Engineer: The target is a bacterial DUF6810 domain-containing protein: MKVTKIKYYLLLIIIIGCTNQDTNFIEIEQFNNNGSYLNIDNFKNIGFKVLKEYDVSGLENADSAFFGWMKDELNNTYDYELRFYDTHDNAINSVGIIEEIIGEDAILASRDVAWKEGNSDRRVNRRGAGSGPGSAKAKYLHYIIYGNTVILCEGLSVEESKKICTNFINQIIQ

The starting minibinder is: SREGFSPEQRAKALRELYLDYVDEQAKLKRRLAKAGGYEAKRKYIKRRIKRVKENFIKEAREILQ

Computed backbone of the complex, before any changes:
């Protein structure tokens, strides 16, 4: 047998046994204008547990907003905030107020937040009653606008929050 | 002067307020720079920059009274 044929068999084995993708994670577009019109019942139907319904009078053009949690397939619990608008365009026009509470540059001090309803729920809880609001970290590190719905997703990093958001939405579109 | 506050307590409160203000303005200005041509977002952020400044001035006056 020629040495060349042995080389090709070894290359085939390497190619067959090597997967370049350790994850089958498929990112969802952050601003996803897909014609969907959802409400809280769509989320309850897949196991989302509502902890609070927010008063949206301070949130321009929003119809409703909710804070709650859901378990993933590995039985991990994550927190979410859901905001519902009449249209995708109205949800998109709210990006400024969304991004103000997302991630490392979040403004979470209660005197300067743009929308006060639910402000404490947007912070990572700290041990000890003496922790001031100025030391708070953002709970939500990524968001998706899916049709008429704004979805804020908990995570320890932006990458983790993106995965959590994507897994959450995939359960809805299944 | 505000009743119940020493001069040292007023100075501390004003420093903390100013540091928060500087930090928040920096955050909003960074977001404004990243907004590009998205006019609705730019308009919103500019309004927020103004509101945060107005709040700082109001609260600084209250500390100094």

Analyst: All structures here, and all verdicts on whether a mutation strengthens, weakens or maintains binding, are computed rather than measured.

Engineer: Binder Tyr44, in helix 2, rests against target Gly96 and Ile97 and hydrogen-bonds to target Glu100. What does Tyr44→Trp do?

Analyst: It is predicted to be severely damaging, and the starting design remains our reference. The mutant has no reliable placement on the target. Tryptophan is bulkier and lacks the hydroxyl, so it probably fits poorly beside Glu100.

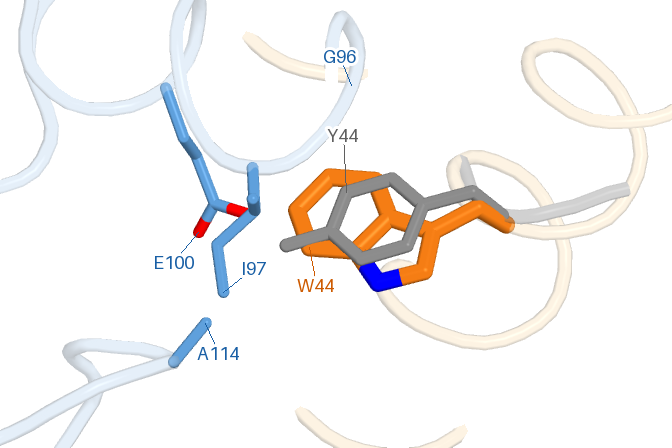
Tyr44→Trp overlaid on the reference pose, with the old side chain gray, the new one orange, and target Gly96, Ile97 and Glu100 blue. Dashes in these pictures mark polar contacts in a single prediction; some don't hold up in repeat predictions, and the text doesn't count them.

Engineer: In the binder's loop, Tyr38 hydrogen-bonds to the backbone of target Ile92. How about Tyr38→Phe?

Analyst: That is predicted to be strongly advantageous and becomes the reference. The hydrogen bond goes, but the ring settles against target Ile92 and Val95. This hydrophobic patch seems to prefer a nonpolar partner.

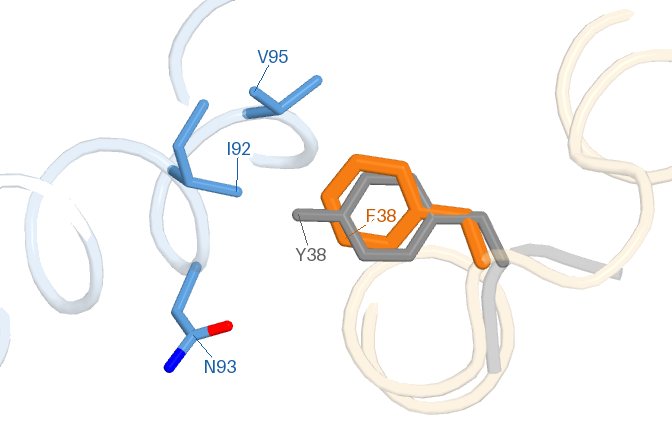
Tyr38→Phe beside target Ile92, Asn93 and Val95.

Engineer: Take Val22→Ile with Asn55→Lys. Binder Val22 has no lasting target contact, while Asn55, in helix 2, hydrogen-bonds to target Asp112.

Analyst: Together they are predicted to be very damaging. Ile22 stays out of contact, and Lys55 only grazes target Arg111. Losing the bond to Asp112 is a plausible cause, though neither mutation is isolated.

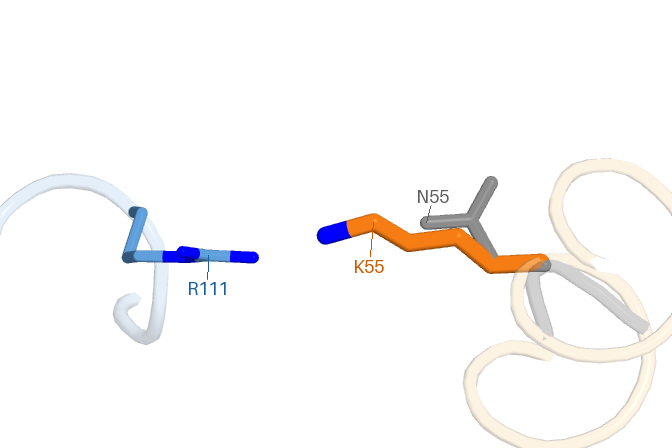
Asn55→Lys near target Arg111, with the reference overlaid on the mutant's pose.

Engineer: Arg2, in the binder's N-terminal loop, holds on to nothing on the target. Does Arg2→Tyr matter?

Analyst: It is predicted to be tolerated, with no real change, so the reference stands. The tyrosine finds no consistent partner either.

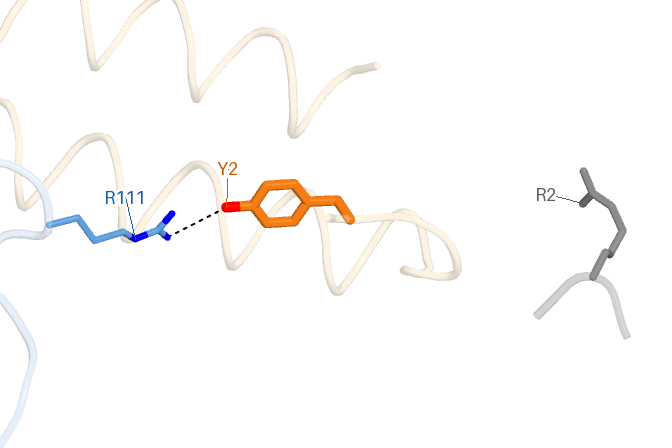
Arg2→Tyr near target Arg111, shown in the mutant's pose.

Engineer: In binder helix 1, Glu24 touches target Ile107 and Asp112, and Arg31 hydrogen-bonds to the target backbone at Glu99 and Asp105. What of Glu24→Tyr plus Arg31→Asn?

Analyst: This pair is predicted to be highly damaging, and no dependable complex emerges. Asparagine may be too short to reach that backbone, or tyrosine may crowd its neighbours; the effects cannot be separated.

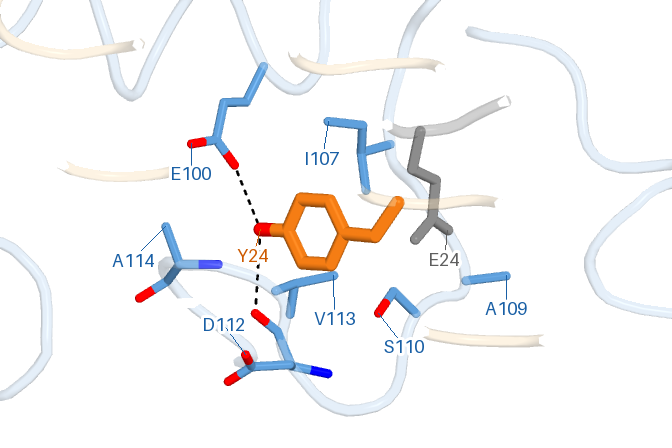
Glu24→Tyr among target Glu100, Ile107, Ser110 and Asp112.

Engineer: Suppose Arg2→Tyr comes with Arg51→Glu, in helix 2. Neither binder arginine has a regular target contact.

Analyst: The combination is predicted to be advantageous, and both mutations enter the reference. Neither new residue engages the target steadily, so contacts don't explain it. Since Arg2→Tyr alone is neutral, Arg51→Glu probably contributes, perhaps by easing repulsion within a very positive helix.

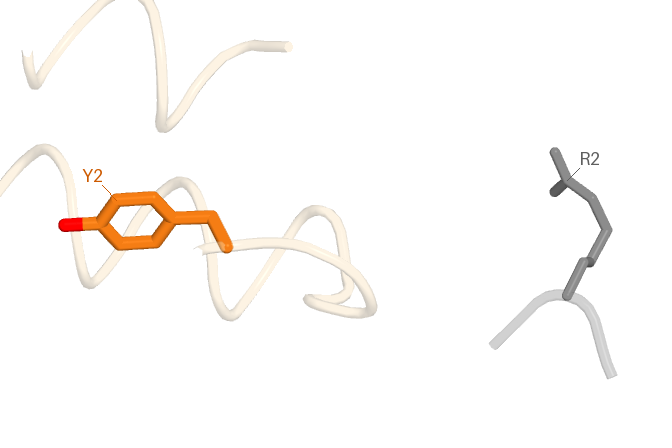
Arg2→Tyr in the mutant's pose, with no target residue near enough to draw.

Engineer: Binder Arg48, in helix 2, forms a salt bridge with target Glu100, touches target Ala114 and hydrogen-bonds to the target backbone at Asp112. What happens with Arg48→Leu?

Analyst: It is predicted to be severely damaging. The binder's position becomes uncertain, presumably because leucine supplies neither the charge nor the hydrogen-bond donors this acidic site needs.

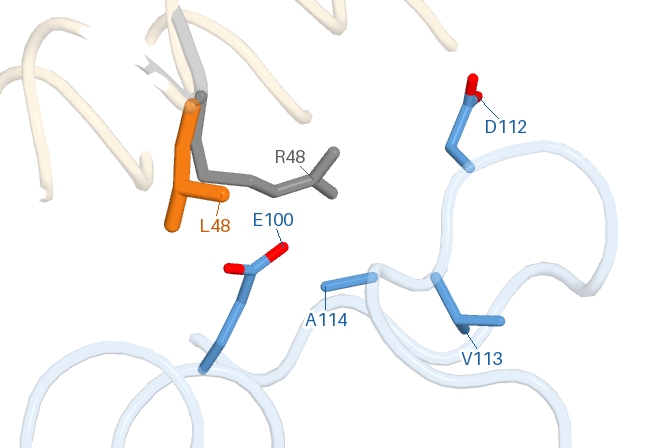
Arg48→Leu on the reference pose, with target Glu100, Asp112 and Ala114.

Engineer: And Leu17→Ala? That leucine, in binder helix 1, leans against target Arg111.

Analyst: The prediction is that it is tolerated, leaving the reference as it is. Alanine only brushes Arg111, suggesting that the leucine's packing adds little.

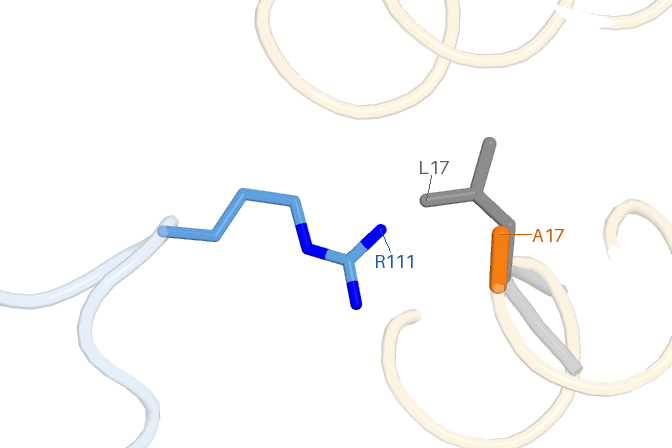
Leu17→Ala beside target Arg111.

Engineer: Consider Arg47→Met with Arg48→Leu. Binder Arg47 just reaches target Glu60, while Arg48 holds target Glu100, Asp112 and Ala114.

Analyst: The mutant is predicted to be badly damaged, with no convincing binding arrangement. Arg48→Leu does that alone, so this says little about the methionine.

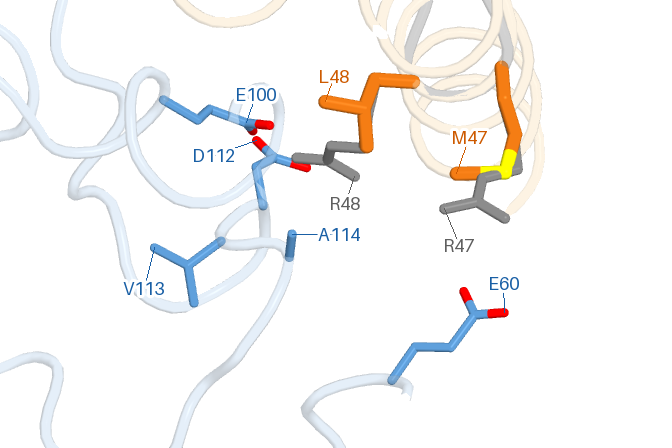
Arg47→Met and Arg48→Leu on the reference pose, with target Glu60, Glu100 and Asp112.

Engineer: Leu28, in binder helix 1, sits against target Ile107. How does Leu28→Phe fare?

Analyst: It is predicted to be tolerated, without displacing the reference. The ring keeps Ile107 and also meets target Glu100. There appears to be room for extra bulk but no reward for it.

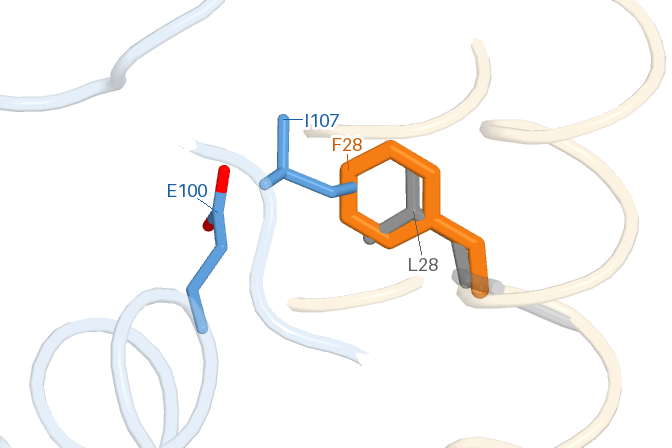
Leu28→Phe with target Glu100 and Ile107.

Engineer: What about Arg31→Ala with Arg48→Lys? Binder Arg31 bonds to the target backbone at Glu99 and Asp105, and Arg48 links target Glu100 and Asp112.

Analyst: They are predicted to be very damaging, and the complex cannot be modelled with confidence. Alanine cannot make side-chain hydrogen bonds, and lysine keeps the charge without arginine's broad, flat set of donors. Either loss could be responsible.

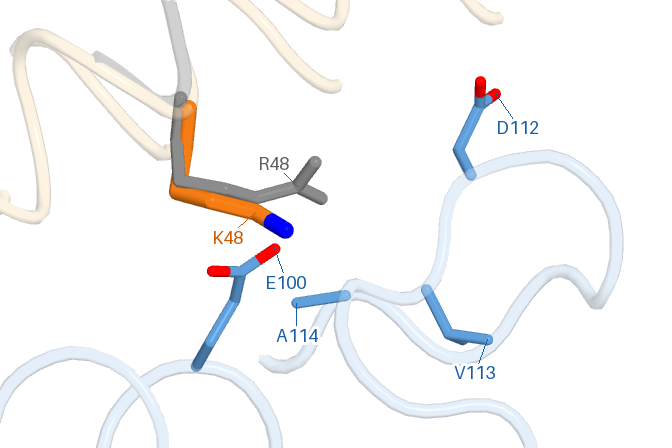
Arg48→Lys on the reference pose, near target Glu100, Asp112 and Ala114.

Engineer: Now Tyr44→Leu with Arg47→Val. Binder Tyr44 contacts target Gly96, Ile97 and Glu100, and Arg47 skims target Glu60.

Analyst: A strongly damaging effect is predicted, with no trustworthy placement. Losing the tyrosine's ring and hydroxyl is a likely cause, but valine is also a poor helix former and may share the blame.

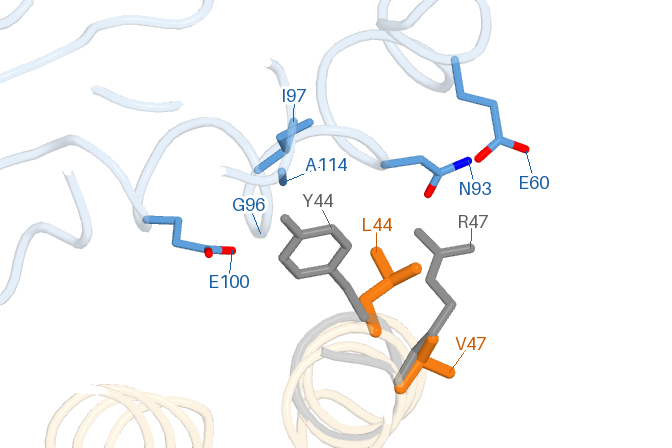
Tyr44→Leu and Arg47→Val on the reference pose, with target Glu60, Gly96, Ile97 and Glu100.

Engineer: What does Arg31→Tyr do by itself, given that arginine's bonds to the target backbone at Glu99 and Asp105?

Analyst: It is predicted to be highly damaging. Tyrosine bonds to the same backbone positions, so those contacts don't account for the drop, but the binder shifts. A flexible, positive side chain may suit this acidic stretch better than a rigid, neutral ring.

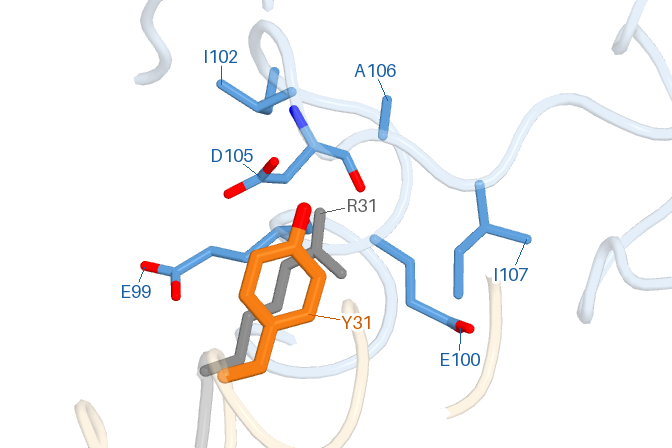
Arg31→Tyr beside target Glu99, Ile102 and Asp105.

Engineer: Binder Glu24 lies against target Ile107 and close to target Asp112, which is also negative. What follows from Glu24→Val?

Analyst: It is predicted to be advantageous, giving a new reference. Valine retains the Ile107 contact and probably helps by removing that repulsion. Binder Asp20 also gains a hydrogen bond to target Ser110, although it now lies near Asp112 itself.

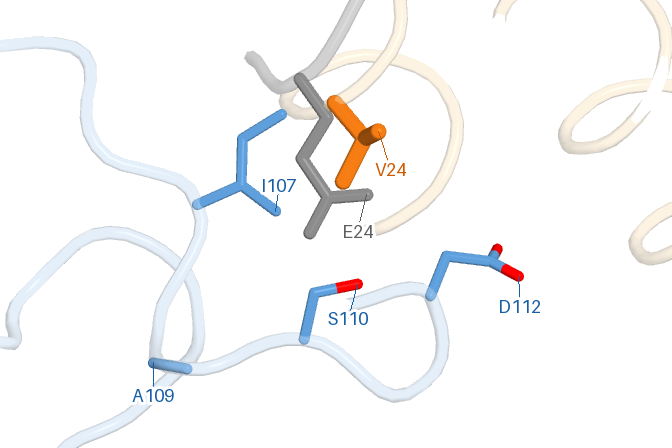
Glu24→Val with target Ile107, Ser110 and Asp112.

Engineer: In this reference, binder Arg47 forms a salt bridge with target Glu60. What about Arg47→Ala?

Analyst: That is predicted to be tolerated, and the reference keeps its arginine. Alanine loses touch with the target at no evident cost, so the bridge looks dispensable.

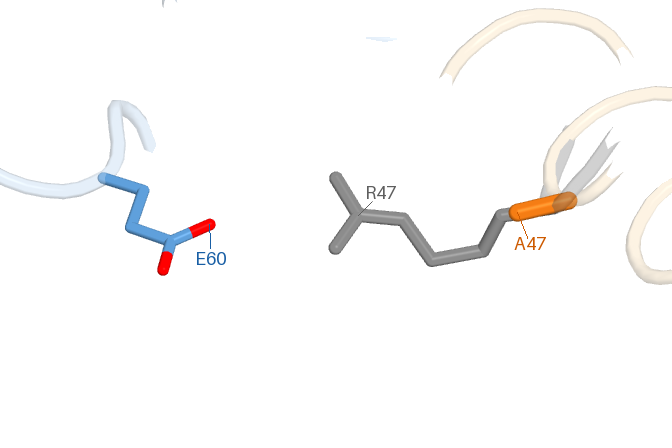
Arg47→Ala near target Glu60.

Engineer: And Tyr44→Gln, replacing the binder ring that covers target Gly96 and Ile97 and bonds to target Glu100?

Analyst: It is predicted to be severely damaging. Glutamine bonds to the Gly96 backbone but gives up Ile97 and Glu100, and binder Asn55 loses its bond to target Asp112. Polarity alone apparently cannot replace tyrosine's shape and reach.

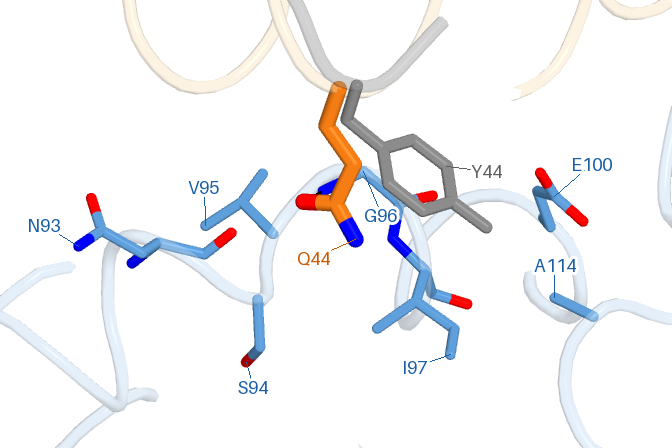
Tyr44→Gln among target Gly96, Ile97 and Glu100.

Engineer: Take Arg48→Tyr with Asn55→His. Both original binder residues hydrogen-bond to target Asp112, and Arg48 also pairs with target Glu100.

Analyst: These are predicted to be very damaging. The binder sits differently, and neither new residue maintains a target contact. The rings probably cannot rebuild the polar network, though their separate effects are unknown.

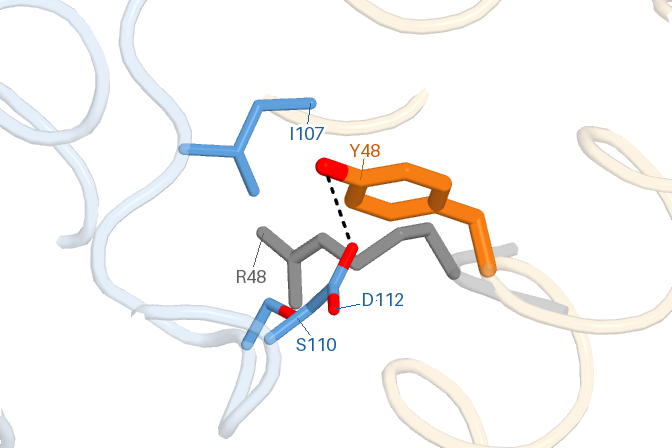
Arg48→Tyr with target Ile107, Ser110 and Asp112, the reference overlaid on the mutant's pose.

Engineer: How about Phe38→Leu with Arg48→Tyr? Binder Phe38 nestles against target Phe31, Ile92 and Val95, and Arg48 meets target Glu100, Asp112 and Ala114.

Analyst: The pair is predicted to be strongly damaging, leaving no well-defined complex. Every mutant lacking Arg48 fares badly, so leucine at binder position 38 cannot be judged from this.

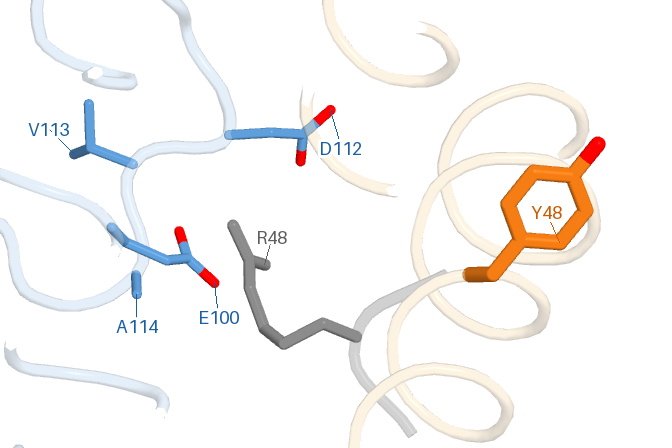
Arg48→Tyr on the reference pose, beside target Glu100, Asp112 and Ala114.

Engineer: Binder Asp20 bonds to target Ser110 near target Asp112, which binder Val52 touches from helix 2. What do Asp20→Tyr and Val52→Gly do?

Analyst: They are predicted to be damaging, though less drastically. Tyr20 keeps the Ser110 bond and lies against Asp112, while Gly52 loses contact. Glycine may loosen the helix, but the tyrosine cannot be cleared.

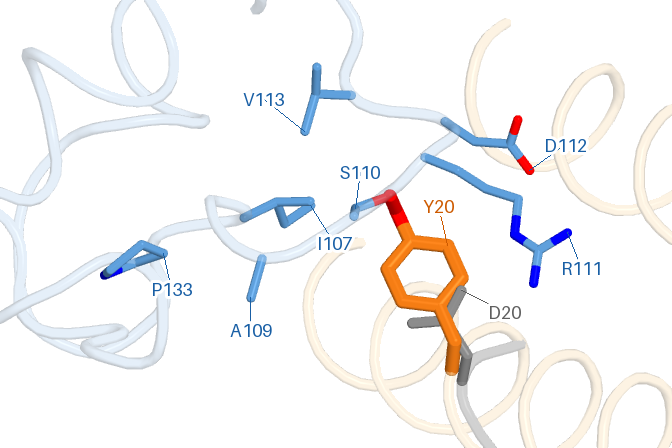
Asp20→Tyr among target Ser110, Arg111 and Asp112.

Engineer: Which design is best overall?

Analyst: The reference carrying Arg2→Tyr, Glu24→Val, Tyr38→Phe and Arg51→Glu. It is predicted to be far better than the start, with a confidently modelled interface: SYEGFSPEQRAKALRELYLDYVDVQAKLKRRLAKAGGFEAKRKYIKRRIKEVKENFIKEAREILQ

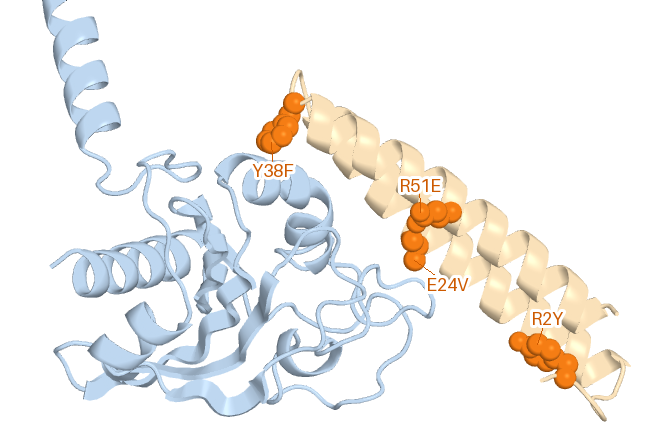
The final complex, with the target pale blue, the binder pale orange and side chains that differ from the start as orange spheres.

Engineer: So what does this target want from a binder?

Analyst: The predictions favor binder Tyr44 and Arg48 converging on target Glu100, and binder Arg31 bonding to the target backbone around Glu99 and Asp105. They favor nonpolar partners for the hydrophobic patches: phenylalanine at binder position 38 against target Phe31, Ile92 and Val95, and valine at position 24 against target Ile107. Binder Val52 and Asn55 beside target Asp112 seem worth keeping, as does binder Glu51, though that evidence comes from paired mutations. Binder positions 2, 17, 28 and 47 allow some freedom. The predictions argue against an acidic side chain at binder position 24, a hydroxyl on the ring at 38, and replacing Arg31, Tyr44 or Arg48, even with residues that can still hydrogen-bond.